# Side-chain swaps in a minibinder against a MarR-type protein

The site on this target, an HTH MarR-type domain-containing protein from Chloroflexota, poses a problem of mixed chemistry. Hydrophobic side chains lie among acidic and basic ones, across helices and a short loop. A binder has to cover the greasy parts without burying charges or backbone polar groups that then lack a partner.

Target sequence: MIDTVRGTAERIIDVVPLVMRSIRAKLHELRAADINVHQFRAMLYINRNHGTSLSDVAAHVGVSLPTMSVLIDKLVDRKLVSRDARGGEEDRRKMCLFLTLQGQEELNVAYDFAQKFLMVKMSRLSKEELKTISQAMQILQDLFVISPEK

The starting binder had 76 residues, arranged as two helices joined by a loop: SLEEAEEILEELEEVIENFPLFLKGAAELYEEMKEAGLSEEDLEDFLDSARRMTKAYERRIKSLAEEFAEALRRAQ

Predicted structure:
Amino acid sequence: MIDTVRGTAERIIDVVPLVMRSIRAKLHELRAADINVHQFRAMLYINRNHGTSLSDVAAHVGVSLPTMSVLIDKLVDRKLVSRDARGGEEDRRKMCLFLTLQGQEELNVAYDFAQKFLMVKMSRLSKEELKTISQAMQILQDLFVISPEK
Amino acid sequence: SLEEAEEILEELEEVIENFPLFLKGAAELYEEMKEAGLSEEDLEDFLDSARRMTKAYERRIKSLAEEFAEALRRAQ
């Protein structure tokens, strides 16, 4: 019983990063996103946390505030991210960050490309193999769901 | 400034270099999808996404070219 739990944990540790690296490598190869990895991670976070601060994004991505400020400035210049002054706030570190429609569209394109890549990879799998993977993913999702309502 | 214009030109060169690589990669993935037997709906969804990304590249190139001209104007 314990060995089964240990073995499953080892497989997750080995396989999930492999899958994610394969997706990232394919998207990079396809040039499906004309932004660097830190900018991509920033946009994903902003998309899930509309109105977030530069400080929160920097902490999430794991870069310094000045570094994130430069990256976000470039995304704003490209009209992928917008800043909104909450009640006249002039400190750029405290302004609310939002994805623009164009920014959301570019993220959606990257998702579509990743999805199609995976569909090609899985195209030879049986209906039962797909069901097994889907059920496993559901179980994992349930294990890591954070937010029962408070 | 001339420094600002130089930075914009570097970005423009990178985007122009990447655009044909995107088109080639999209065509390759499309052929892989066909060979894998994906549905016509999936193929059309992909082409729609590829067209949207093509428009994003076009918009990016146009925007950078306009920013470059503006940066040169300000350097005078």

All structures and binding effects here were computed, and none has been tested experimentally. Each design was made from, and compared with, the best one so far, called the template.

## R52K

Swapping Arg52 for lysine in the binder's second helix made the modelled interaction stronger. The arginine had formed a salt bridge with target Glu105, whereas the lysine packed against both Glu105 and Val109. Lysine carries its charge on a slim hydrocarbon chain, which may have suited a spot where an acid adjoins a hydrophobic residue. This design became the template.

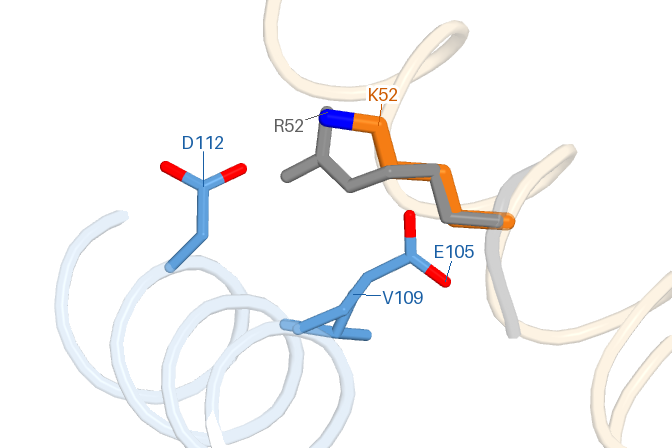
R52K near target Glu105, Val109 and Asp112, with the old side chain gray, the new one orange and target residues blue. Dashes in these pictures mark polar contacts in a single prediction; a bond that most other predictions lack is treated as absent in the text.

## L38Y + S49N

This pair, in the binder's loop and second helix, was predicted to bind far more weakly. Tyr38 kept leucine's contact with target Met119, added a hydrogen bond to its backbone and reached Ser123. Asn49 still hydrogen-bonded to target Asp112 but lost serine's packing against Val109 and Phe113, while binder Ala36 left target Val120. The larger polar groups may have disturbed a close fit, though either swap could have been responsible. Neither was kept.

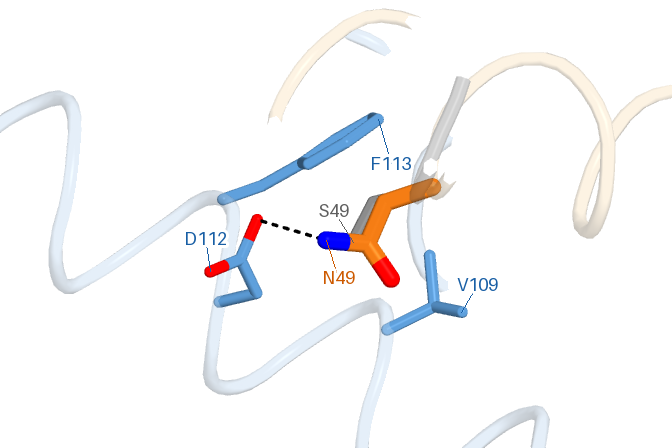
S49N with target Val109, Asp112 and Phe113.

## A36L + F46R

These swaps, one in each helix, were predicted to be very harmful and were dropped. Ala36 had rested on target Val120, and Phe46 on target Phe113 and Lys116. The new complex could not be modelled reliably, so its contacts are unknown. Arginine would plausibly be unwelcome beside an aromatic ring and another positive charge, and leucine might have added crowding.

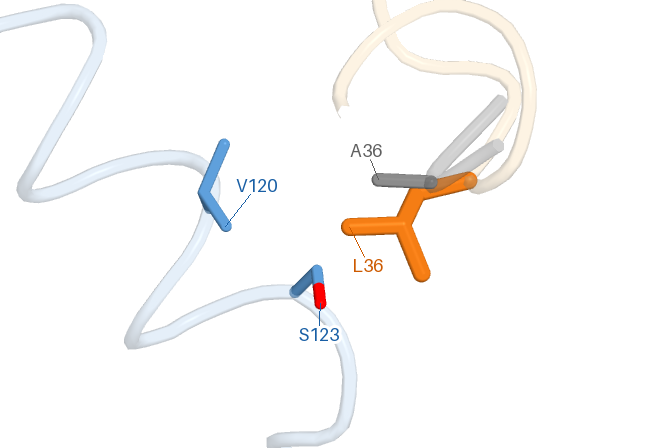
A36L with target Val120 and Ser123.

## L29F + A56Y

With Phe29 in the first helix and Tyr56 in the second, the modelled interaction was essentially unchanged. Leu29 had only grazed the target, but phenylalanine packed against its Lys26, Leu30, Lys116 and Phe117. Tyr56 retained alanine's contact with target Glu106 and hydrogen-bonded to Asp34. Meanwhile, binder Phe46 lost contact with target Lys116, and binder Arg60 stopped packing on target Arg78. Gains and losses may have cancelled, and the template stayed.

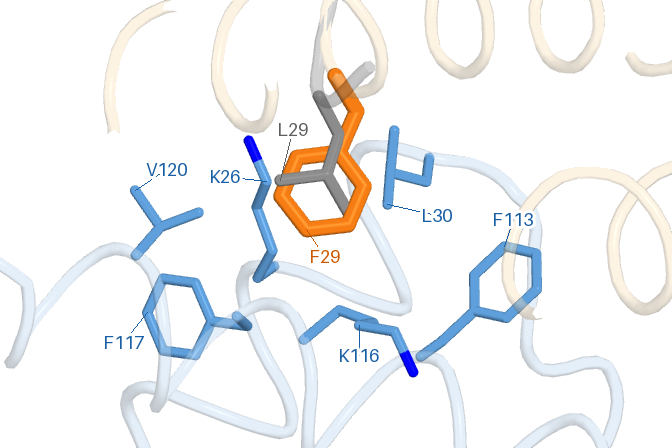
L29F with target Lys26, Leu30, Phe113, Lys116, Phe117 and Val120.

## R60W

Tryptophan at position 60, in the second helix, weakened the modelled interaction. Arg60 had lain against target Arg78 despite their like charges, and tryptophan kept that packing while removing the apparent repulsion. The contacts do not explain the loss, although arginines can stack with their charges exposed to water. Arg60 was retained.

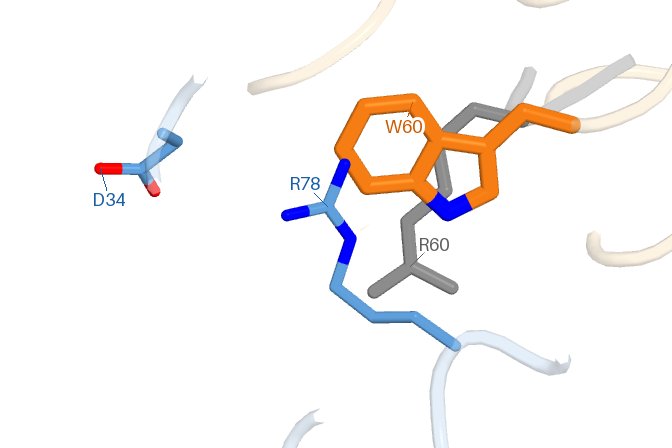
R60W with target Asp34 and Arg78.

## F22H + T54A

The design with His22 in the first helix and Ala54 in the second was predicted to bind more weakly. Phe22 had packed on target Phe113; histidine instead lay against Leu30 and Arg31 and hydrogen-bonded to the Arg31 backbone. Binder Tyr57 lost its own bond to that backbone, and binder Met53 shifted from target Val109 to Phe113. Position 54 had no lasting contact either way. The rearrangement around the target's loop may have been the cost, and both swaps were discarded.

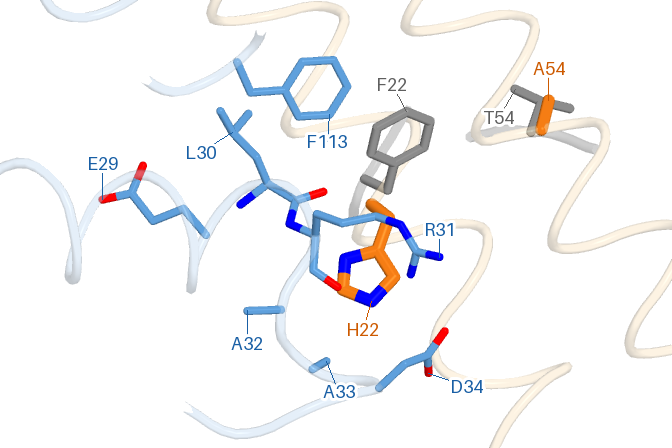
F22H + T54A with the target's Glu29 to Asp34 stretch and Phe113.

## D42F

Replacing Asp42 with phenylalanine, early in the second helix, was predicted to be harmful. Aspartate had touched target Met119, and the ring reached both Met119 and Lys116, so lost contact was not the explanation. An acid near the start of a helix can stabilize it, and this one may also have complemented the nearby target lysine. Asp42 stayed.

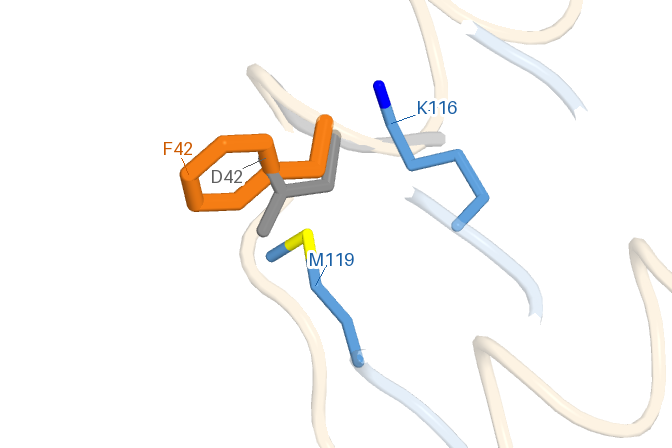
D42F with target Lys116 and Met119.

## L29F + K55R

The modelled interaction grew stronger when Phe29 was paired with Arg55 in the second helix. The ring again replaced leucine's glancing contacts with packing on target Lys26, Leu30, Lys116 and Phe117; the hydrocarbon stems of lysines can serve as hydrophobic surface. Arg55 formed a salt bridge with target Glu105, where Lys55 had had no steady partner. Binder Glu28 also ceased to sit near the like charge of target Glu29. Neither swap was tried alone, so the credit belongs to the pair, which entered the template.

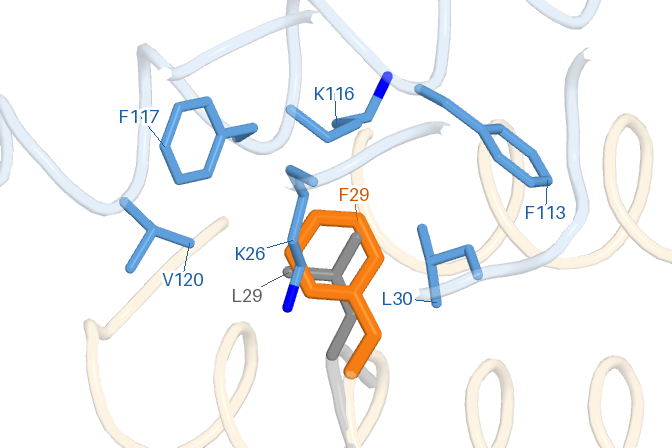
L29F with target Lys26, Leu30, Phe113, Lys116, Phe117 and Val120.

## R59I

Isoleucine at position 59 of the second helix was predicted to be harmless, though no improvement. Arg59 had packed on target Gln102 and formed a salt bridge with Glu105, whereas isoleucine merely brushed Gln102. Binder Arg55 lost its bridge to Glu105 too. These ion pairs apparently contributed little, perhaps because water competes well for such charges. The template kept Arg59.

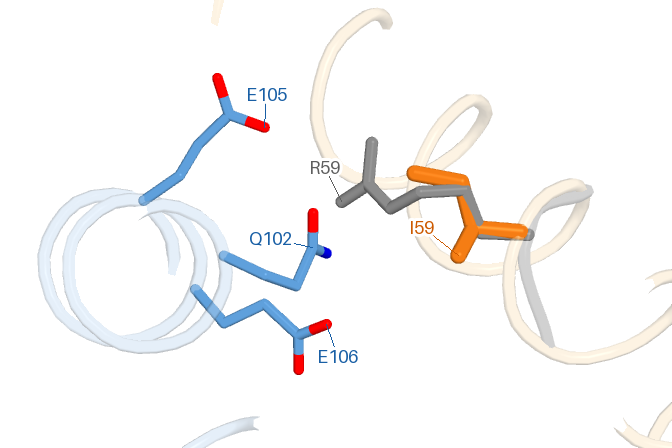
R59I with target Gln102, Glu105 and Glu106.

## L21I + E67K

This design, with one swap in each helix, was predicted to bind more tightly. Ile21 packed on target Arg31 as leucine had. Glu67 had made no steady contact, but lysine formed a salt bridge with target Asp77. Binder Asn18 also gained a hydrogen bond to target Arg31, and binder Phe46 regained target Lys116. The charge reversal is an appealing explanation, but its effect was not separated from that of Ile21. Both were carried forward.

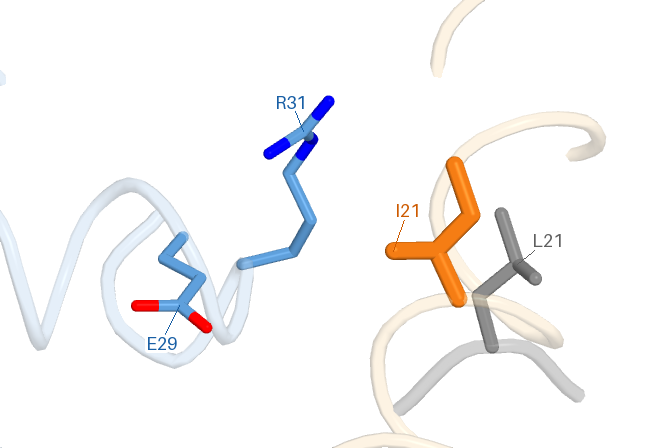
L21I with target Glu29 and Arg31.

## F22H + E28K

Together, these first-helix swaps left predicted binding about where it was. Phe22 had packed on target Arg31, Ala32 and Phe113. This time histidine kept Phe113 and hydrogen-bonded to the backbone of target Leu30, while position 28 had no steady contact before or after. Holding on to Phe113 may be why histidine fared better here, although the template and companion swap also differed. Neither swap was adopted.

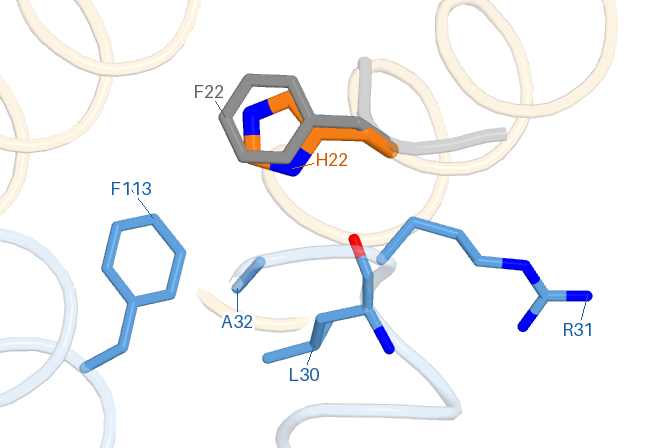
F22H with target Leu30, Arg31, Ala32 and Phe113.

## E28K + F68L

Lys28 in the first helix and Leu68 in the second made no appreciable difference to the modelled interaction. Neither position engaged the target steadily, with old or new side chains, which probably explains the tolerance. The template was left as it was.

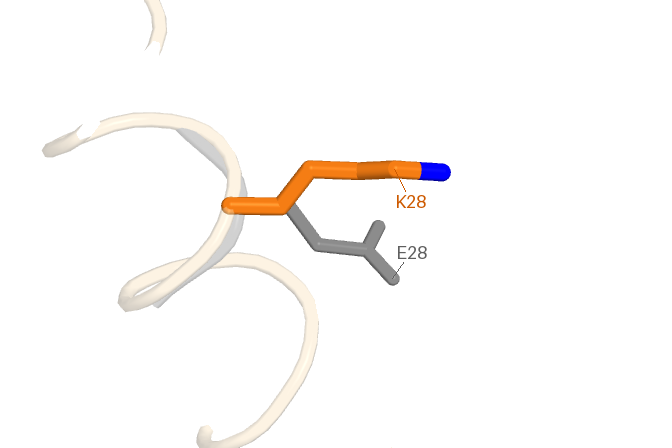
E28K, with no target residue close enough to be drawn.

## A36I + Y57L

Weaker binding was predicted for this pair, and it was set aside. Ile36, at the end of the first helix, still packed on target Val120, but binder Met33 lost that contact as Phe29 and Glu32 gained it. Glu32 also gave up its salt bridge with target Lys26. In the second helix, Leu57 lacked the hydroxyl with which tyrosine had bonded to the target's Arg31 backbone, and made no steady contact. Either crowding or the missing hydrogen bond could account for the result.

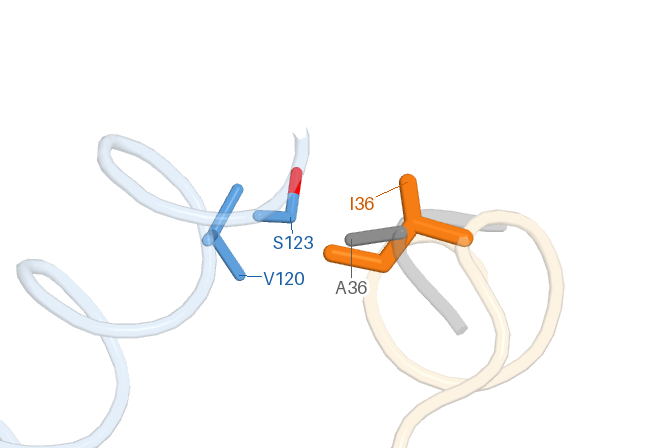
A36I with target Val120 and Ser123.

## N18W + F22L

The modelled interaction became much weaker with these first-helix swaps. Trp18 packed on target Arg31 and Asp34 but lost asparagine's hydrogen bond to Arg31. Leu22 only skimmed the Arg31, Ala32 and Phe113 surface that phenylalanine had covered. Losing a polar anchor and the neighboring ring together probably loosened the hold on the target's loop. Both swaps were rejected.

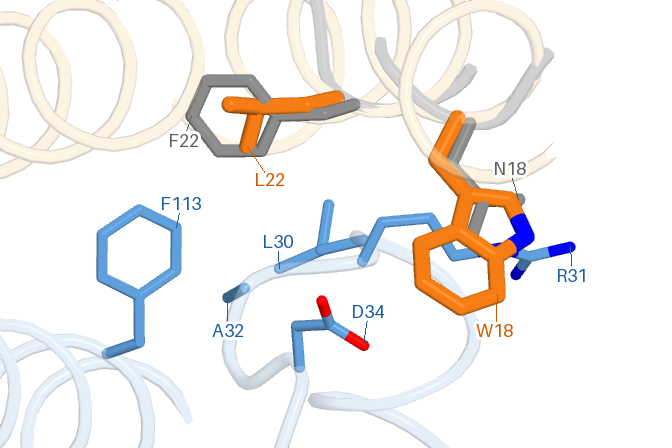
N18W + F22L with target Leu30, Arg31, Ala32, Asp34 and Phe113.

## F29W + M53L

These hydrophobic swaps, one per helix, were predicted to be harmless but brought no gain. Trp29 kept phenylalanine's partners and added target Phe113. Leu53 retained methionine's contact with target Ala32 but traded Val109 for Phe113. Binder Phe22, however, lost target Arg31 and Ala32, and binder Met33 lost target Val120. Packing seems to have been redistributed rather than improved, and the template stood.

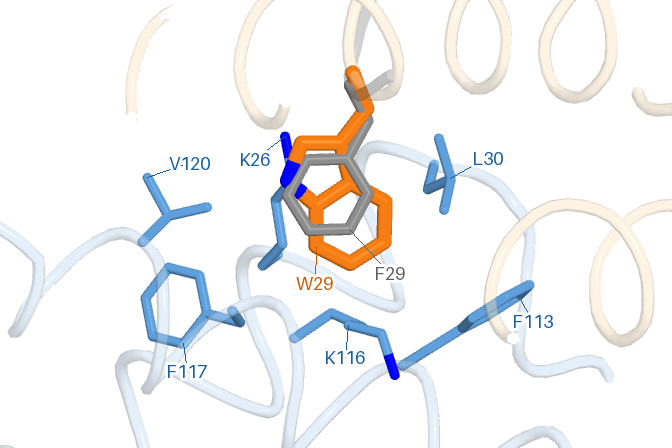
F29W with target Lys26, Leu30, Phe113, Lys116, Phe117 and Val120.

## F22L + F46M

Exchanging a phenylalanine in each helix for a nonaromatic residue was predicted to be harmful. Leu22 kept target Arg31 but lost Ala32 and Phe113, while Met46 kept target Phe113 but lost Lys116. Binder Phe29 picked up Phe113, apparently without making up the difference. Broad, flat rings probably covered this surface better, and both were retained.

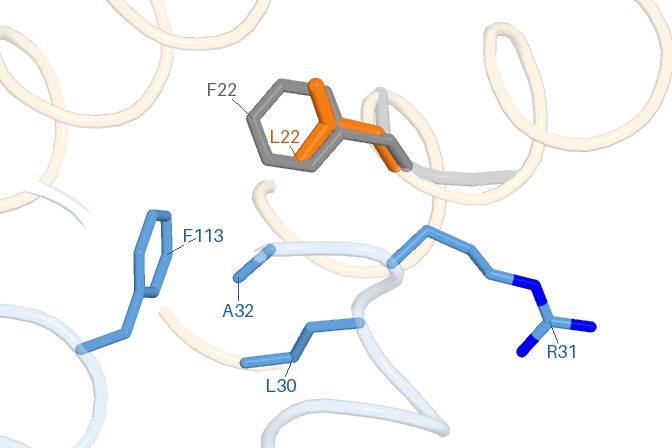
F22L with target Leu30, Arg31, Ala32 and Phe113.

## F22W + M53F

With Trp22 in the first helix and Phe53 in the second, the modelled interaction held roughly steady. Trp22 kept target Ala32 and Phe113, exchanging Arg31 for Leu30. Phe53 added target Phe113 to methionine's partners, Ala32 and Val109, while binder Phe46 lost target Lys116. The patch evidently had room for larger rings but gave no net reward, so the template did not change.

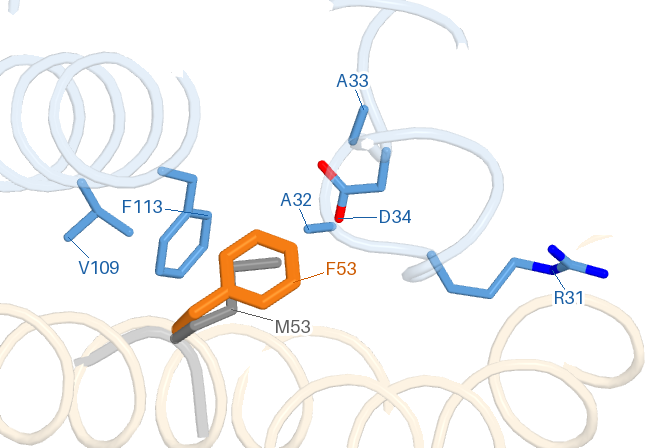
M53F with the target's Arg31 to Asp34 loop, Val109 and Phe113.

## T54A

On its own, this second-helix swap was predicted to be harmless, and it was not carried forward. Neither threonine nor alanine made steady contact with the target. That points toward His22 as the cause of the earlier F22H + T54A loss, though the template had changed in between.

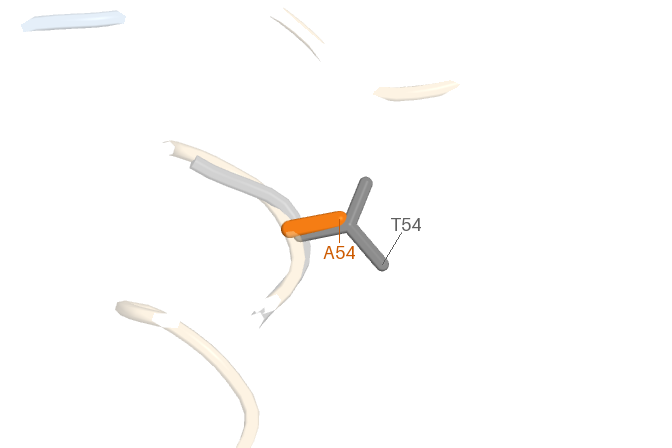
T54A, with no target residue near enough to show.

## The best design and what the target wants

The best design carried L21I + L29F + R52K + K55R + E67K. It was predicted to bind far more tightly than the starting binder, and its interface was modelled with confidence.

Final sequence: SLEEAEEILEELEEVIENFPIFLKGAAEFYEEMKEAGLSEEDLEDFLDSARKMTRAYERRIKSLAEKFAEALRRAQ

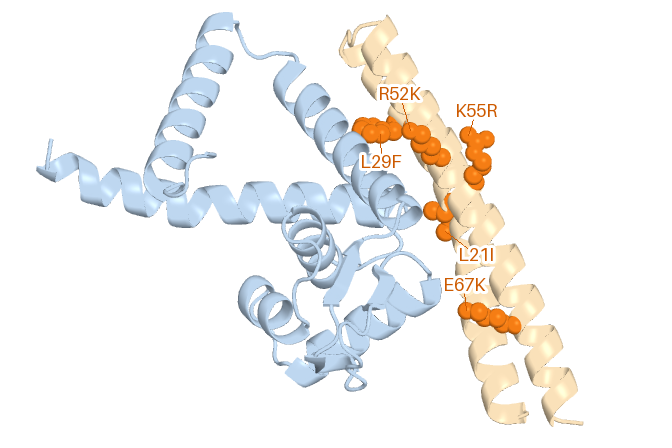
The final complex, with the target pale blue, the binder pale orange and side chains that differ from the start as orange spheres.

The predictions favored an aromatic core, with binder Phe22 and Phe46 against target Phe113, and binder Phe29 against target Leu30, Phe117 and the neighboring lysines. Other rings were sometimes tolerated at positions 22 and 29, and position 53 accepted several hydrophobic side chains. Binder Met33, Ala36 and Leu38 covered the target's Met119 and Val120 patch.

Around that core, the models favored keeping binder Asn18 and Tyr57 as hydrogen-bond partners for target Arg31, and a small polar Ser49 beside target Asp112. Lysine at binder position 52, against target Glu105 and Val109, was the only swap shown to help by itself. Lys67 opposite target Asp77 belonged to a helpful pair, while salt bridges to Glu105 looked dispensable.

The predictions argued against large aromatics in place of binder Asp42 or Arg60. Designs with leucine at 22, no ring at 46, or more bulk at 36 also fared worse, although each of these came with a second swap. Extra contacts alone were a poor guide to predicted binding.